# Designing a minibinder for an acyl carrier protein

The target is an acyl carrier protein from Micromonosporaceae, or possibly one domain of it. The site considered here spans helices and their neighboring loops, mixing hydrophobic side chains with acidic ones.

Target sequence: MNRPDVTAYLQRVITERLGRPVGMGDTLLDQTGFDSLAIVAVIDRVETDLGLEMDPDLLVPETFTDLGTLTEAVCRSDSRGTT

Starting binder, 94 residues: SEEEEEEEEIFEKAAEKLEKKKDEFIKEVDKTDDDEELDELLEDFVDEFERYFDSRVERYFRNRPNRRVKRNFEIFMPFLVYLMKQVVEKKKKQ

In silico complex, binder last:
């Protein structure tokens, strides 16, 4: 998947989890409901749907700053080892 | 499989219980002004959380090789600790 497709996918997953839309300018960790359980659910769904394993070095709070940062982390993890 | 579904349900029930304890923790932080007491509240919360997961989740994992449930727990713990530490630090700055 390319970056725009990953971003759109992540936006949909997070919107579905929170029950309200999130935009590119939103700080994800400031969103009500985007807590540690939500983070785990999003990571689990991303890994399952995209058939990848997130780089452990990227599973840090800074990665969840915004959709752009999360997109980059997913794209970096995807390019490492998806066969 | 039924085993994988059972394992995920155990994690989800533990996480729900800890979300309620998180809400209680936040209320205690709001009532506390002393920085050393705030640090103790965080330590107590983390210790209680770890004991709960050790007694319920780790014991379950020892007998069941479900890598996904174990990984979900390993992701959940550091993020929960990070977020609760931010609550304490924000209170200290008031």
């Amino acid at each position: 998947m390319n970056r725009p497709d990953v971003t759109a996918y992540l936006q949909r997953v997070i919107t579905e989890r929170l029950g309200r839309p999130v935009g590119m300018g939103d700080t994800l960790l400031d969103q009500t409901g985007f807590d540690s359980l939500a983070i785990v659910a999003v990571i689990d769904r991303v890994e399952t749907d995209l058939g990848l394993e997130m780089d452990p070095d990227l599973l840090v709070p800074e990665t969840f700053t915004d959709l752009g940062t999360l997109t980059e982390a997913v794209c970096r993890s995807d390019s490492r080892g998806t066969t | 499989s039924e085993e994988e579904e059972e394992e995920e349900e155990i994690f989800e029930k533990a996480a729900e219980k800890l979300e309620k304890k998180k809400d209680e923790f936040i209320k205690e932080v709001d009532k506390t002004d002393d920085d050393e007491e705030l640090d103790e509240l965080l330590e107590d919360f983390v210790d209680e959380f770890e004991r709960y997961f050790d007694s319920r989740v780790e014991r379950y994992f020892r007998n069941r090789p479900n890598r996904r449930v174990k990984r979900n727990f390993e992701i959940f713990m550091p993020f929960l600790v990070y977020l609760m530490k931010q609550v304490v630090e924000k209170k200290k700055k008031q």

All structures and binding effects described here are predicted by computer, not measured at the bench. Each step mutates the running best and is compared with it. Target residues are always introduced as such; all others belong to the binder.

## Step 1: A15V/R71V/N72Y/F79D

A15 lies in binder helix 1 and the rest in helix 3. The starting design has no reliable pose, so their contacts are unknown. What do these mutations do to affinity?

They reduce predicted affinity. The pose remains uncertain, leaving no contacts to explain why.

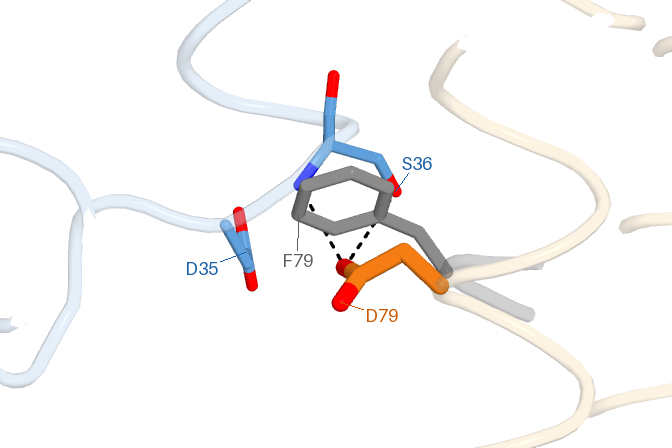
F79D near target D35 and S36, with the old binder laid onto the new pose, the old side chain gray, the new one orange and target residues blue. In every panel, a dashed line is a polar contact in that particular model; the text follows the consensus of the predictions, so the two can differ.

## Step 2: L80V

L80, in helix 3, has no established partner either. Is shortening it to valine likely to hurt the interaction?

No, the predicted interaction stays about the same. V80 makes a backbone hydrogen bond to target S36, which needs no particular side chain. The starting design remains the running best.

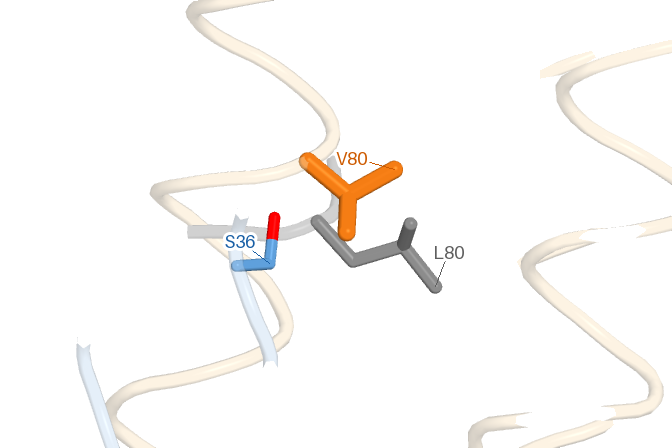
L80V beside target S36.

## Step 3: I75Y/F76V

These helix 3 neighbors also lack known contacts. Would you expect enlarging the first and shrinking the second to help engagement?

No, the pair is predicted to hinder it. No dependable pose emerges to suggest a cause.

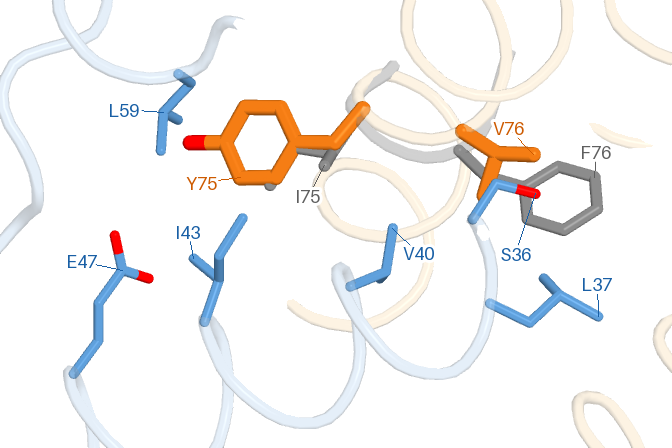
I75Y/F76V with target S36, L37, V40, I43, E47 and L59.

## Step 4: A15L/R71P/I75L/F76M

Again, the old residues have no assignable contacts. True or false: this set makes a weaker binder.

True, as modelled, and the pose is still unresolved. Proline may disrupt helix 3, though its effect is not isolated.

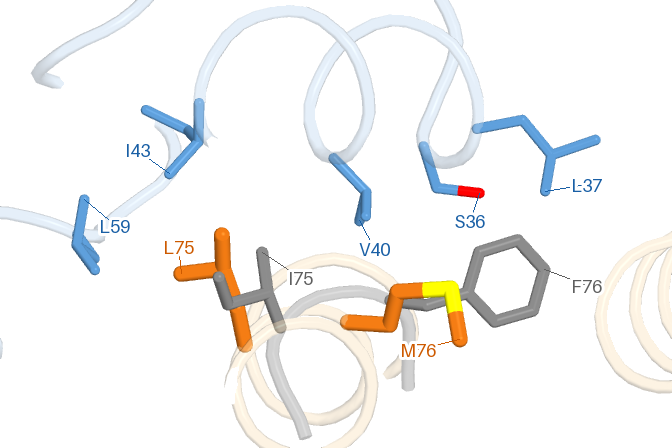
I75L/F76M with target S36, L37, V40, I43 and L59.

## Step 5: Y82I

Y82 is a helix 3 aromatic with no known partner. Does isoleucine here give a stronger binder, a weaker one or no change?

A stronger one is predicted, and it becomes the running best. The binder now has a credible pose, with I82 against target P61. A nonpolar side chain lacking tyrosine's bulk and hydroxyl probably sits more easily by that proline ring.

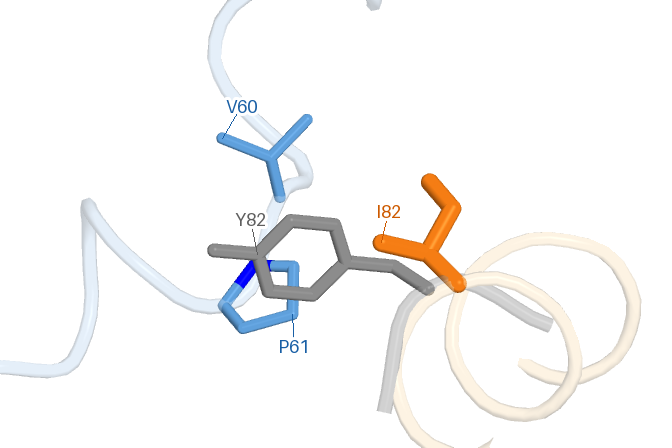
Y82I by target V60 and P61, with the old binder laid onto the new pose.

## Step 6: F79N/Q86K

In helix 3, F79 covers target I39, L59, V60, P61 and F64, while Q86 touches target P61 and hydrogen-bonds to target E62. What happens to affinity?

Predicted affinity falls sharply, and the pose becomes uncertain. Asparagine's polar amide may be poorly suited to this hydrophobic patch, although Q86K could share the blame.

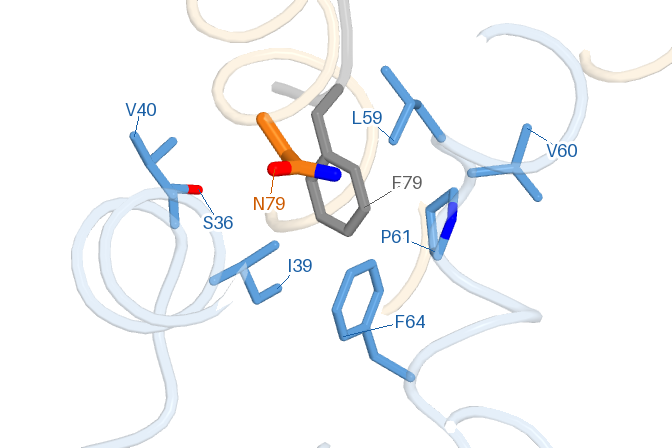
F79N with target S36, I39, V40, L59, V60, P61 and F64.

## Step 7: A15S/R71N/F79Y/L83H

A15 grazes target L37. R71 forms a salt bridge with target E47 and a hydrogen bond to the backbone of target M54. F79 covers the hydrophobic patch, and L83 touches target P61. Is this set likely to hurt?

Yes, the prediction is much worse, with no reliable pose. Removing a positive charge opposite an acid and adding polar groups against nonpolar surface could both contribute.

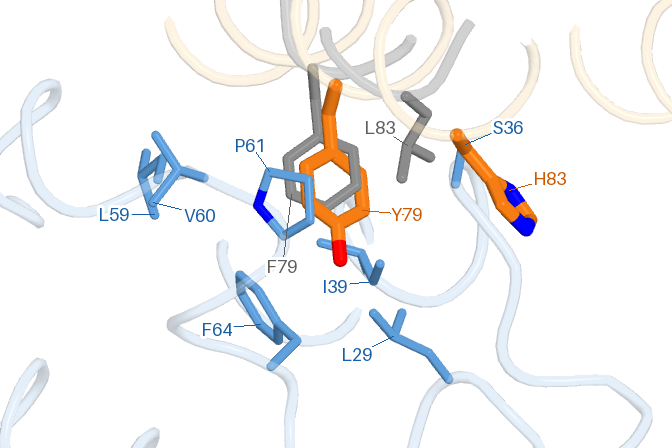
F79Y/L83H with target L29, S36, I39, L59, V60, P61 and F64.

## Step 8: D35P

The binder's D35, in helix 2, makes no lasting contact with the target. Would you expect proline to help?

No, predicted engagement seems unaffected. Binder P35 also stays clear of the target, which probably explains the indifference. The mutation is not kept.

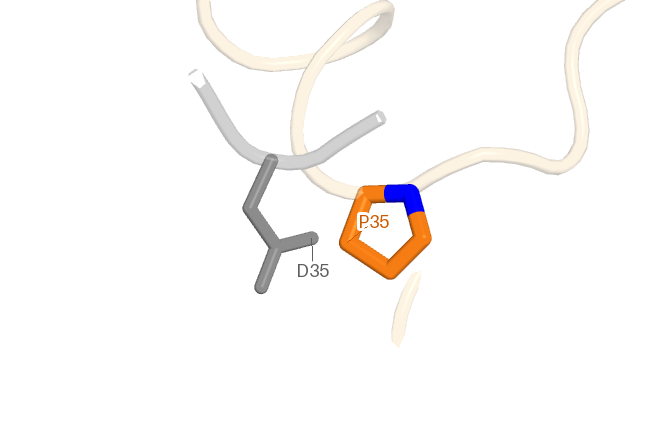
Binder mutation D35P, with no target residue near enough to draw.

## Step 9: E19L/R68N/F79Y/L80V

E19, in helix 1, hydrogen-bonds to target S36 but lies near the like charge of target D35. R68, in helix 3, forms salt bridges with target D44 and E47. F79 covers the patch, and L80 brushes target S36. True or false: these mutations weaken binding.

True, predicted binding is far weaker and the pose unclear. Any relief of repulsion at position 19 may be outweighed by losing R68's charge or adding a hydroxyl at 79.

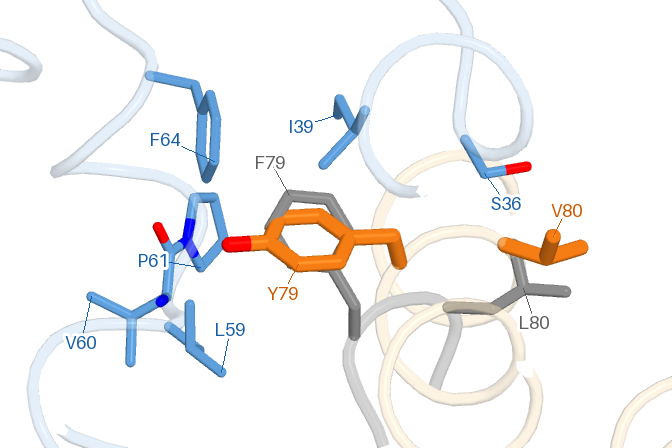
F79Y/L80V with target S36, I39, L59, V60, P61 and F64.

## Step 10: R68Y/I75V

R68 pairs with target D44 and E47, and I75 rests on target L59. Stronger binder, weaker binder or no change?

Much weaker in the prediction, without a dependable pose. Tyrosine cannot form salt bridges and valine has less reach, so either mutation could be responsible.

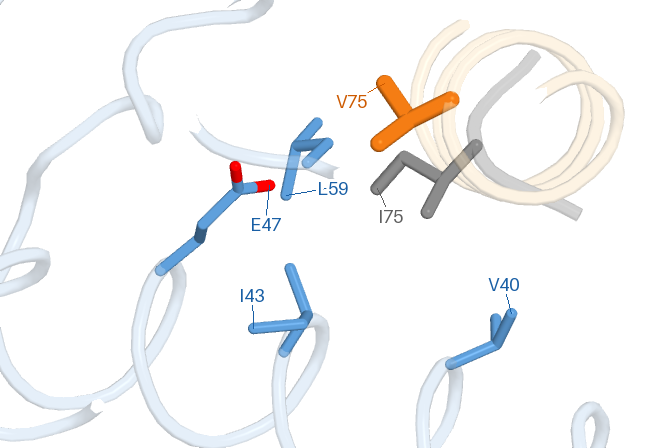
I75V with target V40, I43, E47 and L59, the variant laid onto the earlier design's pose.

## Step 11: E9K/R59E/P78K/I82M

Binder E9 (helix 1), R59 (helix 2) and P78 (helix 3) have no steady partners, while I82 touches target P61. What does this set do to affinity?

It raises predicted affinity, and all four mutations carry forward. K78 lies along target L59 and hydrogen-bonds to the backbone of target P56 and L59. M82 reaches target V60 as well as P61, and F79 gains target I43. Binder K9 and E59 make no steady contact. E19 loses a hydrogen bond to target S36, and R68 loses its salt bridge to target E47 and its packing on target D44.

Longer, flexible side chains plausibly fit the target's loop better, and removing proline may steady helix 3, but no mutation earns sole credit.

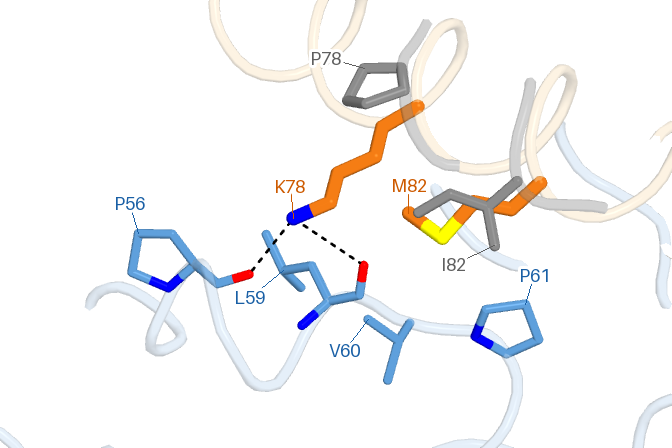
I82M/P78K with target P56, L59, V60 and P61.

## Step 12: E19H/F76W/L83V/Q86A

E19 sits against target D35, F76 against target S36, L37 and V40, and both L83 and Q86 against target P61. Are these mutations likely to hurt?

Yes, predicted binding suffers greatly. W76 keeps its packing and adds a hydrogen bond to target S36, and N72 gains one to target D44. However, H19, V83 and A86 lose steady contact, and F11 leaves target L37. The lost coverage seems to outweigh the new bonds.

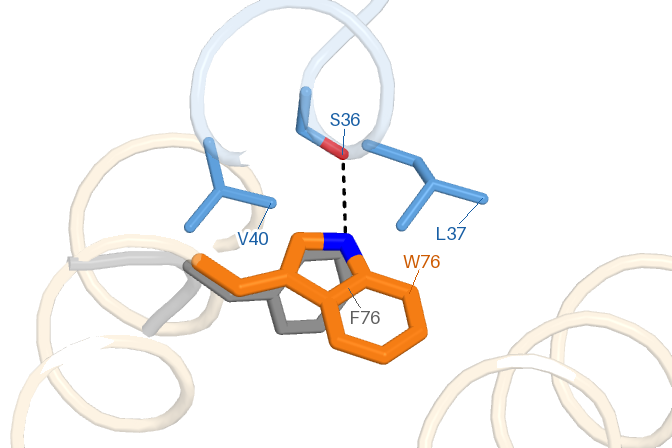
F76W with target S36, L37 and V40.

## Step 13: E16Q/I75S

E16, in helix 1, only skims target L37, whereas I75 nestles against target V40, I43 and L59. Would you expect this pair to help?

No, predicted engagement is far poorer, and the pose cannot be trusted. I75S is the likelier cause, since small, polar serine is a poor partner for these hydrophobic side chains.

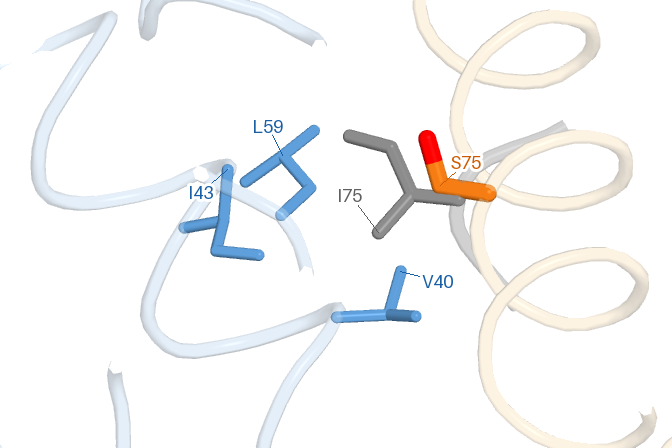
I75S with target V40, I43 and L59.

## Step 14: A15G/K78L

A15 lightly touches target L37, and K78 hydrogen-bonds to the backbone of target P56 and L59. True or false: this pair weakens binding.

True, according to the prediction. G15 still grazes target L37 and N72 gains a hydrogen bond to target D44, but L78 hardly reaches target L59. Leucine's side chain cannot donate hydrogen bonds, and glycine may also loosen helix 1.

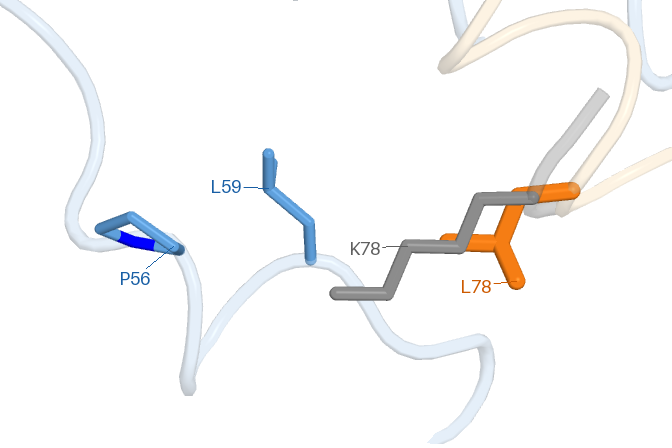
K78L with target P56 and L59.

## Step 15: F11M/E19K/R68N/N72Y

In helix 1, F11 touches target L37 and V40, and E19 touches target D35. R68 bonds to target D44 and T48, and N72 lies against target V40 and D44. Stronger, weaker or unchanged?

The computed binding is much weaker, with no clear pose. Lysine might have suited target D35, but R68's charge is gone again and tyrosine may crowd position 72.

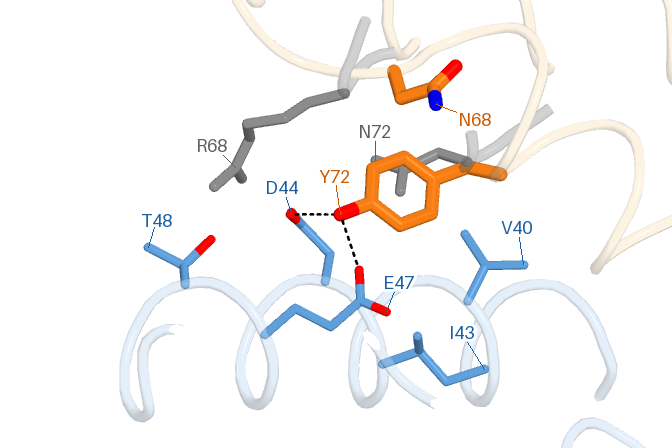
N72Y/R68N with target V40, I43, D44, E47 and T48.

## Step 16: F76Y/F79A

F76 contacts target S36, L37 and V40, while F79 spreads over target I39, I43, L59, V60, P61 and F64. What does this pair do to affinity?

Predicted affinity rises, making this the running best. Y76 keeps the same partners, and A79 sits against target S36 and I39. E19 gains target L37 and a hydrogen bond to target S36. K78 trades its hydrogen bond to target P56 for packing, while F11 leaves target L37 and L83 leaves target P61.

M82 now covers target L59, V60, P61 and F64, much of F79's former territory. Alanine may let the helix settle closer without burying a polar group, though Y76 could also contribute.

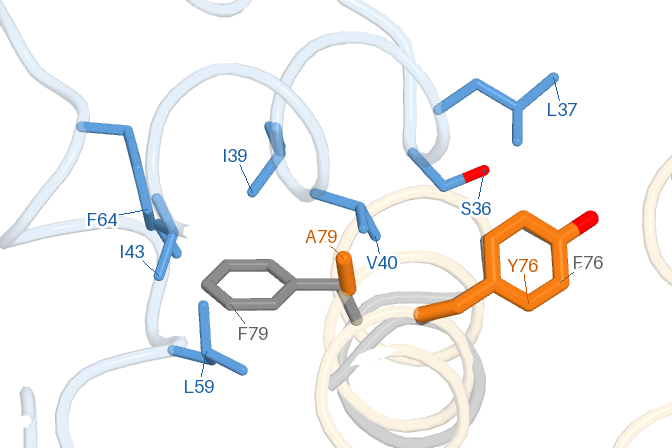
F79A/F76Y with target S36, L37, I39, V40, I43, L59 and F64.

## Step 17: K9R/I26L/R56Q/M82F

Binder K9 and I26 (helix 1) and R56 (helix 2) have no steady partners, and M82 covers target L59, V60, P61 and F64. Is this set likely to hurt?

Yes, predicted binding weakens. F82 keeps those partners and adds target I39, while the other three stay out of contact, so the contacts do not explain the decline. A rigid ring may fit less comfortably, echoing the original tyrosine.

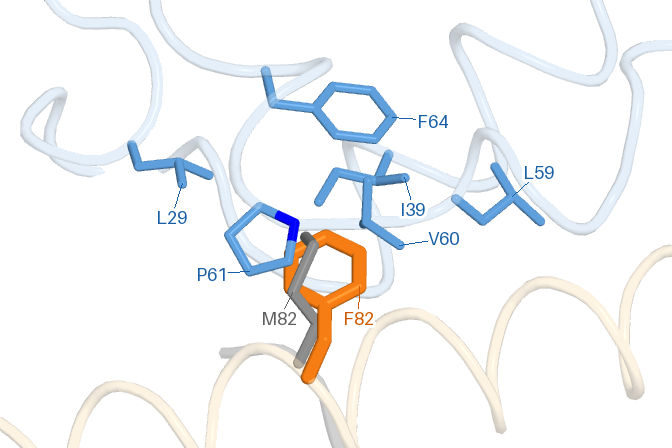
M82F with target L29, I39, L59, V60, P61 and F64.

## Step 18: F11M/R71K/Y76K/A79L

F11 brushes target V40, and R71 bonds to target E47 and the M54 backbone. Y76 rests on target S36, L37 and V40, and A79 on target S36 and I39. Would you expect these mutations to help?

No, they greatly hinder predicted engagement and leave the pose uncertain. K76 would bring charge to a largely nonpolar surface, and K71 may not reproduce arginine's spread of hydrogen bonds. The individual effects are not separated.

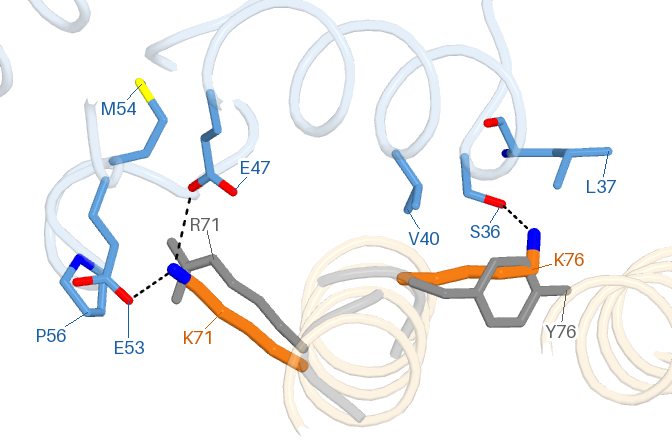
Y76K/R71K with target S36, L37, V40, E47, E53, M54 and P56.

## Step 19: A14S/D47E/F49A/Q86Y

Binder A14 (helix 1), D47 and F49 (helix 2) have no steady partners, while Q86 touches target P61. True or false: this set weakens binding.

False, predicted binding strengthens, and the mutations are kept. Y86 lies against target L29 and D30 and hydrogen-bonds to the latter. L80 gains a backbone hydrogen bond to target S36, while E19 loses its own bond there. Tyrosine's ring and hydroxyl suit a leucine beside an acid, making Q86Y the likeliest contributor, although the three noncontacting mutations could act indirectly.

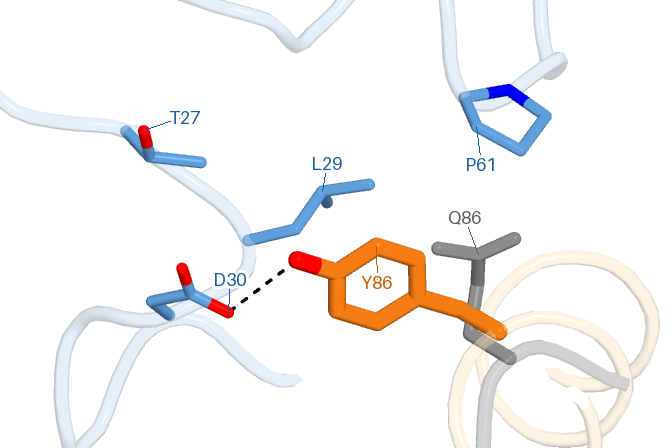
Q86Y with target T27, L29, D30 and P61.

## The resulting design

Step 19 gives the best design overall, with a confident modelled interface and far better predicted binding than the start.

Final sequence: SEEEEEEEKIFEKSAEKLEKKKDEFIKEVDKTDDDEELDELLEDFVEEAERYFDSRVEEYFRNRPNRRVKRNFEIYMKALVMLMKYVVEKKKKQ

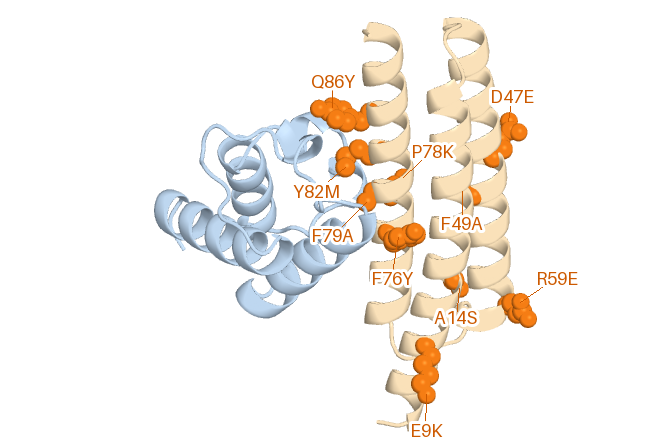
The whole final complex, with the target pale blue, the binder pale orange and side chains that differ from the start as orange spheres.

## What this target wants

The predictions favor an interface carried by binder helix 3, with a hydrophobic center. I75 meets target V40 and I43, Y76 covers target S36, L37 and V40, and flexible M82 lies over target L59, V60, P61 and F64. Small A79, paired with Y76, sits by target S36 and I39, and L83 packs beside it.

Around that center, they favor positive charges facing the target's acids: R68 with target D44 and E47, R71 with target E47, K78 with target D57, and K90 with target D30. Compact N72 fits by target V40 and D44, and Y86 offers a ring and hydroxyl to target L29 and D30.

The predictions argue against replacing R68, R71 or I75, putting polar groups at 79 or charge at 76, and using aromatics at 72 or 82. Most of these warnings come from combined mutations, so they are tendencies rather than rules for single residues.